Designing a minibinder for an anti-sigma factor antagonist

A methionine sits on a helix of the target, an anti-sigma factor antagonist from the PVC group of bacteria, amid greasy side chains bordered by lysines and arginines. The binder is a 72-residue miniprotein. All structures and effects here come from a prediction model and may not reflect real binding.

Target sequence: MELNCTRKDNVGIVALHGALTAATVDAFREQLRSWQEAESDVLNYVVDMGDVDFMDSAGLGALIATLKRITERGGDLKIAGLQKKPRMVFEITRAYKVFEIYDSVDEAVRSYSD

Starting binder: SNEADRKFAKKLDKIFYELKELEEEEEDEEEEGGYSPKEKALMKKLRSKVKKLVKQYPQFKEVFGFADEEDQ

Here is the predicted structure of the unmutated complex.
Amino acid sequence: MELNCTRKDNVGIVALHGALTAATVDAFREQLRSWQEAESDVLNYVVDMGDVDFMDSAGLGALIATLKRITERGGDLKIAGLQKKPRMVFEITRAYKVFEIYDSVDEAVRSYSD
Amino acid sequence: SNEADRKFAKKLDKIFYELKELEEEEEDEEEEGGYSPKEKALMKKLRSKVKKLVKQYPQFKEVFGFADEEDQ
């Protein structure tokens, strides 16, 4: 799994590539935490899952834990670009009640500036 | 708590693994909400399994979107 973080309109965009699973969640956590420390004034995030084709329970748990950590600090985390199989995971677990989900990164970023 | 977390994750992963096998169908005519009848049937089955699993491990009700779920 590769993670690419950028900053747009004071929103942290976390682009994930590949599978988000037990084998990759530690790299996700470490890379995001490092970026957050370097960009410590960014409170609001979008996780771009447009290039994520599979997710297991560790991956979902990592997203939920990240959301909790960010909201505890006054920010928020939104999901964008779910592919079919990860979307099915969100539907069968009702994770769509936990996360705000958008079709695109641009829509998710714009939702922070309403 | 650690043992319960591992048991929950194992059972949940078995459910997610059933989704991984699904990509053998032609999907061009089943654009209703983006899912074929076979996909919808599997999702209904798996949603029920997840609901039952969360009832067995109620600490995960609020972690997932089941906190306000009424038994159906």

The starting binder lays its first helix across target S57, M88 and V89, and its second along target M88 and I92. Each round changes the parent sequence, meaning the best binder so far. Changed residues always belong to the binder.

Round 1 tries D13E/E39R. In the first helix, D13 hydrogen-bonds to target S57; in the second, E39 forms a salt bridge with target K84. Carrying both changes, the binder is predicted to bind far worse than its parent. The model finds no reliable placement for it, so contacts cannot explain the result, though arginine facing lysine could plausibly repel.

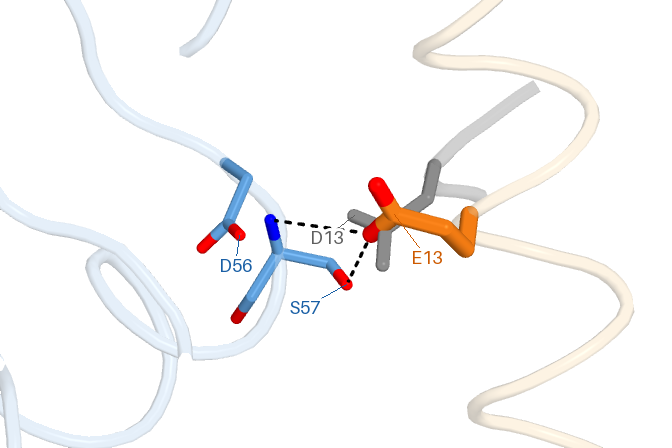
D13E beside target D56 and S57, with the old side chain gray, the new one orange and target residues blue. Here and below, any dashes link polar atoms that lie close in one sampled model; the text goes by what most predictions agree on, which may be fewer bonds.

Round 2 makes the changes A9R/E27L/L46R. The A9 backbone bonds to target S57, loop residue E27 grazes target K84, and second-helix L46 rests on target I92. The predicted outcome is a decline in binding. R9 loses the bond, L27 settles against target K84, and R46 still meets target I92, where its charge may suit the greasy surface poorly.

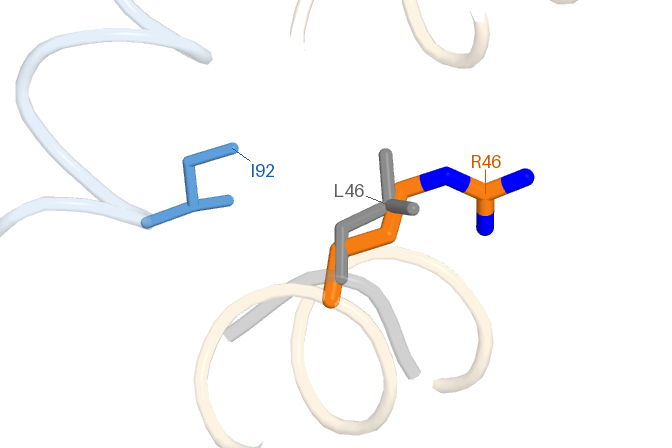
L46R with target I92.

Round 3 tests F16Y/L19I/F64R. From the first helix, F16 spans target D56, S57, V89, I92 and T93, while L19 covers target M88 and V89. Loop residue F64 lies against target L60, I64 and T93. If these changes are applied, binding is expected to go down. I19 adds target K85, but Y16 loses target I92 and R64 only brushes target L60. Polar groups probably fit these hydrophobic spots badly.

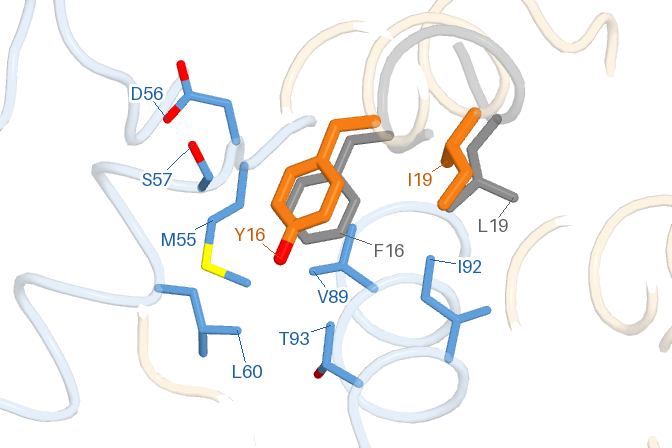
F16Y and L19I among target D56, S57, V89, I92 and T93.

Round 4 brings F16S/E21Y/E27D. Unlike the well-embedded F16, first-helix E21 has no stable contact and E27 only a faint one. In the model, the combination appears to compromise binding. S16 and Y21 merely skim the target, and D27 has no lasting contact. Serine likely leaves the ring's space unfilled.

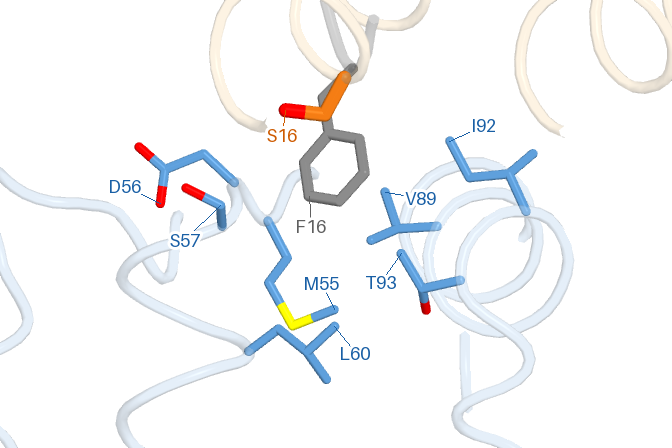
F16S near target D56, S57, V89 and I92.

Round 5 pairs L19I/R47E. L19 sits on target M88 and V89, and second-helix R47 leans on target I92. Predicted engagement of the target intensifies, and this variant becomes the parent sequence. I19 extends to target K85 and I92, while E47 keeps target I92 and forms a salt bridge with target R94. The binder's G65 also gains a backbone hydrogen bond with target T93. Branched isoleucine may fit more snugly, and an acid complements arginine, but neither change is tested alone.

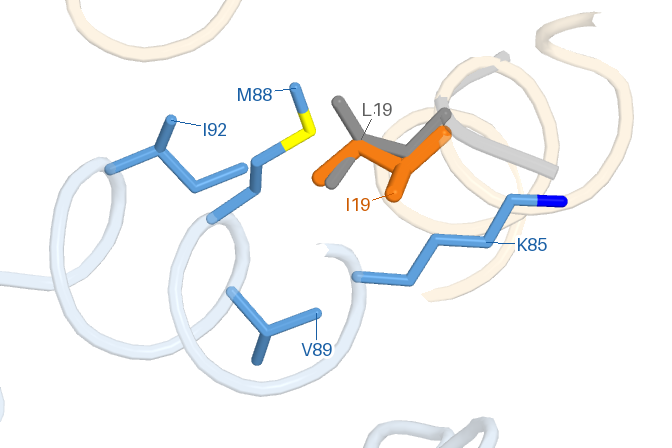
L19I with target K85, M88, V89 and I92.

Round 6 tries D13N/E69I. D13 bonds to target S57 beside the like-charged target D56, and E69, in the tail, pairs with target R94. Carrying these changes, the binder is predicted to bind much like its parent, which stays. N13 preserves the hydrogen bonds without the charge, while I69 gives up the salt bridge. Either both matter little or their effects cancel.

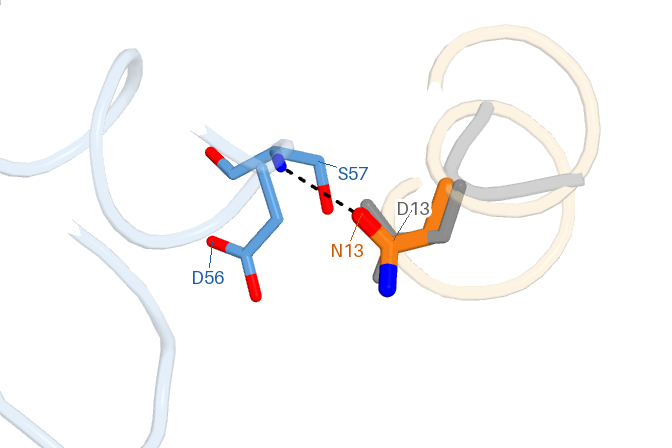
D13N beside target D56 and S57.

Round 7 introduces D13M/I19L/F66Y. D13 holds target S57, I19 spans target K85 to I92, and tail residue F66 rests on target T93 and R94. The computed outcome is a steep decline in binding. M13 abandons the hydrogen bonds and L19 loses target I92. These losses probably outweigh a new bond from Y66 to the target I92 backbone.

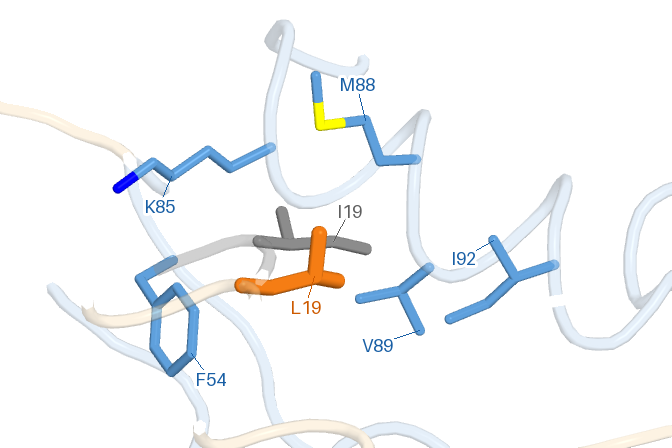
I19L among target K85, M88, V89 and I92.

Round 8 tests F16H/G65W. F16 now also reaches target L60, and loop residue G65 bonds backbone to backbone with target T93. If both changes are applied, binding is expected to fall sharply. H16 bonds to target S57 but loses target L60, I92 and T93. W65 meets target K97 and V98 without the backbone bond. Histidine may be too polar here, and the loop may need glycine's flexibility.

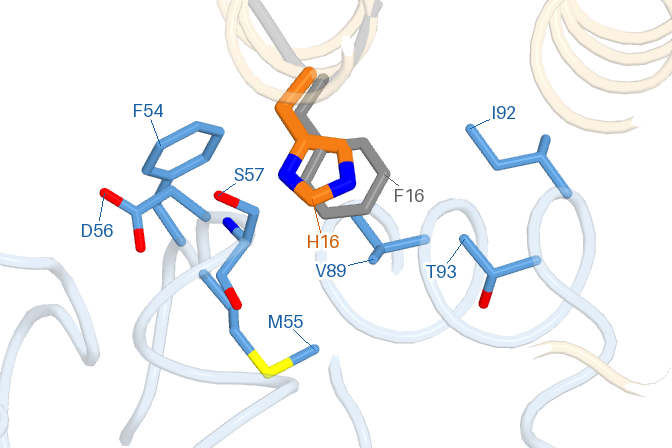
F16H near target D56, S57, V89, I92 and T93.

Round 9 brings L12Q/I15Y/E69I. In the first helix, L12 contacts target S57 and I15 grazes target I92; E69 pairs with target R94. In the model, the set appears to compromise binding severely. Q12 makes only glancing contacts, Y15 and I69 make no stable ones, and the G65 backbone bond disappears. Since E69I was tolerated alongside D13N, suspicion falls on the helix changes, which may unsettle its hydrophobic face.

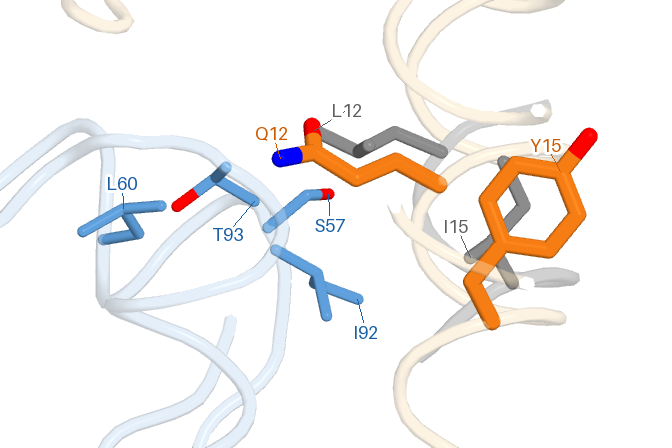
L12Q and I15Y with target S57, L60, I92 and T93.

Round 10 changes loop residues with L22M/D28E/F64L. L22 touches target M88 and bonds through its backbone to target K85, D28 has no stable partner, and F64 lies on target L60 and I64. Predicted engagement strengthens, making this the new parent sequence. M22 keeps its contacts and also lies along target K85, E28 stays free, and L64 shifts to target T93. Flexible methionine and compact leucine may fit better while remaining hydrophobic, though the credit cannot be divided.

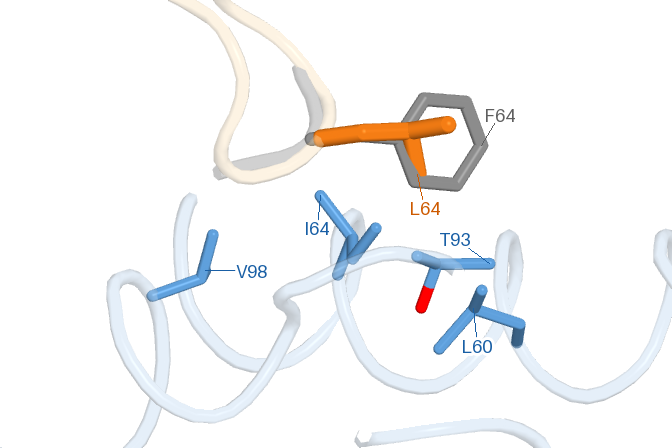
F64L near target L60, I64, T93 and V98.

Round 11 pairs D13N/F16L. D13 bonds to target S57, and F16 stretches from target D56 to T93. Carrying both changes, the binder is predicted to bind about as well as its parent, which is retained. N13 keeps the bonds. L16 loses target L60 and T93 but holds V89 and I92, suggesting that hydrophobic bulk matters more than aromaticity.

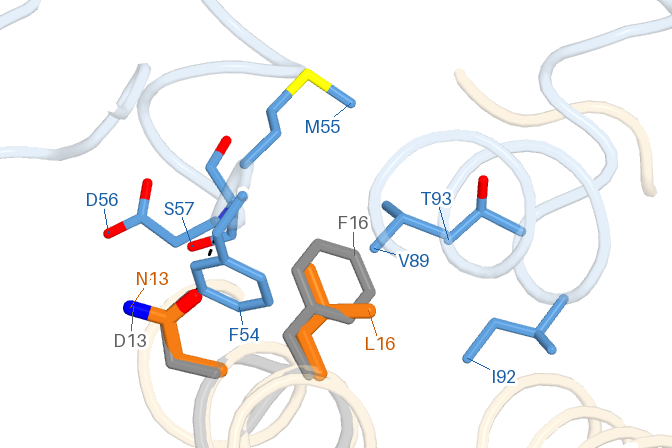
F16L and D13N with target D56, S57, V89 and I92.

Round 12 makes the changes M22W/G65Q. M22 lies over target K85 and M88, and G65 bonds to the target T93 backbone. The predicted outcome is a decline in binding. W22 has no lasting contact, perhaps because it is too bulky. Q65, like W65 earlier, trades the backbone bond for target K97 and V98, again hinting that glycine suits this loop.

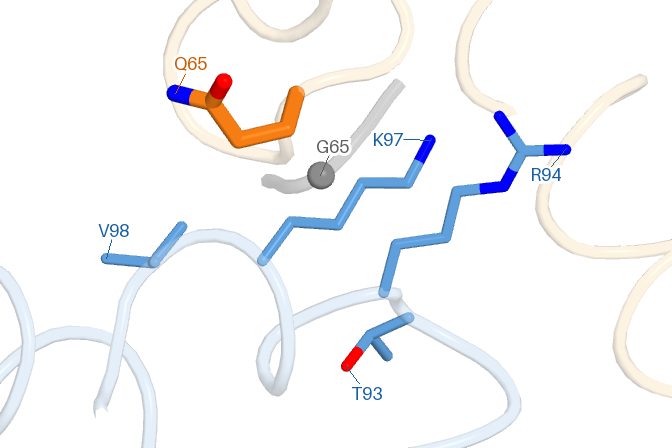
G65Q near target T93, R94, K97 and V98.

Round 13 tries F16L/E39Q. F16 covers the patch around target V89, and E39 pairs with target K84. If these changes are applied, binding is expected to stay flat, leaving the parent in place. L16 sits as before, while Q39 only brushes target K84 and M88. That salt bridge therefore seems dispensable.

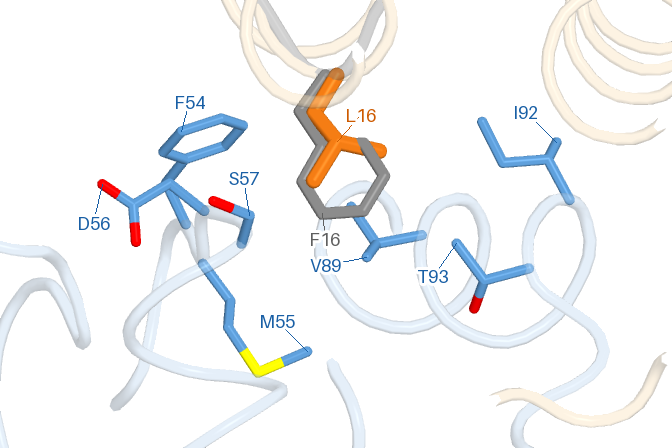
F16L among target D56, S57, V89, I92 and T93.

Round 14 tests A9W/F16L/M43K. The A9 backbone bonds to target S57, F16 occupies its usual patch, and second-helix M43 touches target M88 and E91. In the model, the combination appears neutral, and it is not carried forward. W9 adds contact with target G61, and K43 forms a salt bridge with target E91. However, E47 loses its bridge to target R94 and L16 covers less surface, so gains and losses may balance.

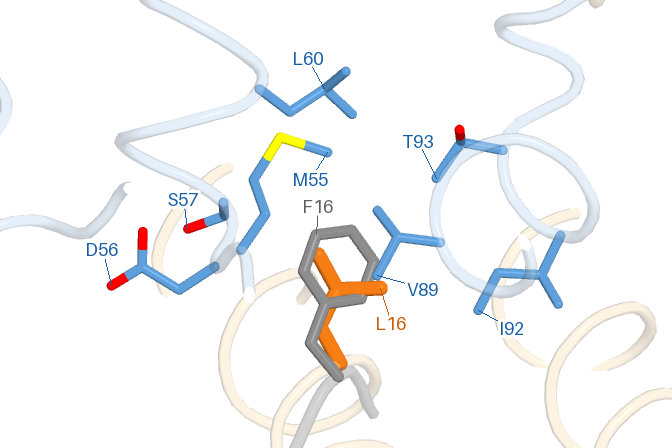
F16L with target S57, L60, V89, I92 and T93.

Round 15 brings D13R/Y35K. D13 bonds to target S57, and loop residue Y35 lies across target K84, R87 and M88. Predicted engagement wanes. R13 loses the hydrogen bonds, and K35 swaps the ring's contacts for a salt bridge with target E91. Position 13 seems to need a short hydrogen-bonding group, and the new charge pair apparently cannot repay the losses.

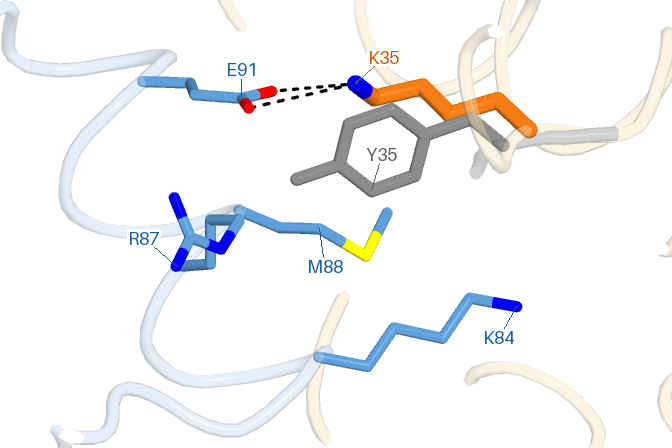
Y35K with target K84, R87, M88 and E91.

Round 16 combines F16S/I19L/E47Y. F16 and I19 both contact target V89 and I92, and E47 pairs with target R94. Carrying these changes, the binder is predicted to bind far worse than its parent. S16 hardly reaches the surface, L19 retains only target M88, and Y47 replaces the salt bridge with a hydrogen bond. Thinning the hydrophobic center is the likely main cost.

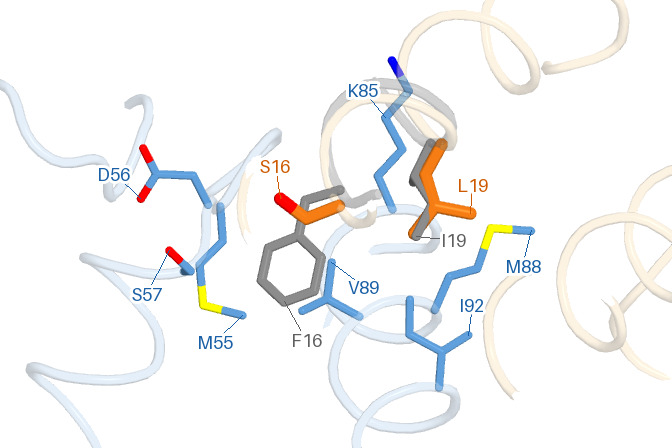
F16S and I19L among target S57, K85, M88, V89 and I92.

The best design overall is the round 10 variant, carrying L19I/L22M/D28E/R47E/F64L. It is predicted to bind far better than the starting binder, with a confidently modelled interface.

Final binder: SNEADRKFAKKLDKIFYEIKEMEEEEEEEEEEGGYSPKEKALMKKLESKVKKLVKQYPQFKEVLGFADEEDQ

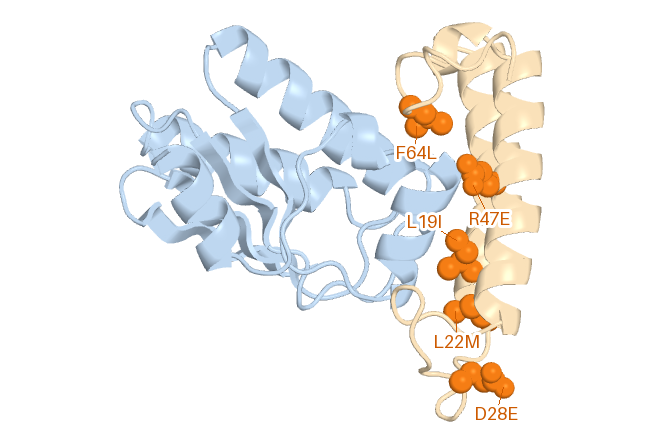
The final complex, with the target pale blue, the binder pale orange and side chains that differ from the start as orange spheres.

Because changes came in groups, the lessons for single positions are inferences. The predictions favor hydrophobic cover over target M88, V89 and I92: phenylalanine or leucine at binder position 16, isoleucine at 19, methionine at 22 and leucine at 46. Around that center they favor, on the binder, aspartate or asparagine at 13 to bond with target S57, tyrosine at 35 across target K84 and M88, glutamate at 47 facing target R94, and leucine at 64 with glycine at 65 against target T93.

The predictions argue against small or polar residues at binder position 16, long side chains at 13, tryptophan at 22, larger replacements for glycine at 65, and arginine at 39, 46 or 64. The salt bridges from binder positions 39 and 69 look negotiable, so the hydrophobic center and the hydrogen bonds to target S57 and T93 come first.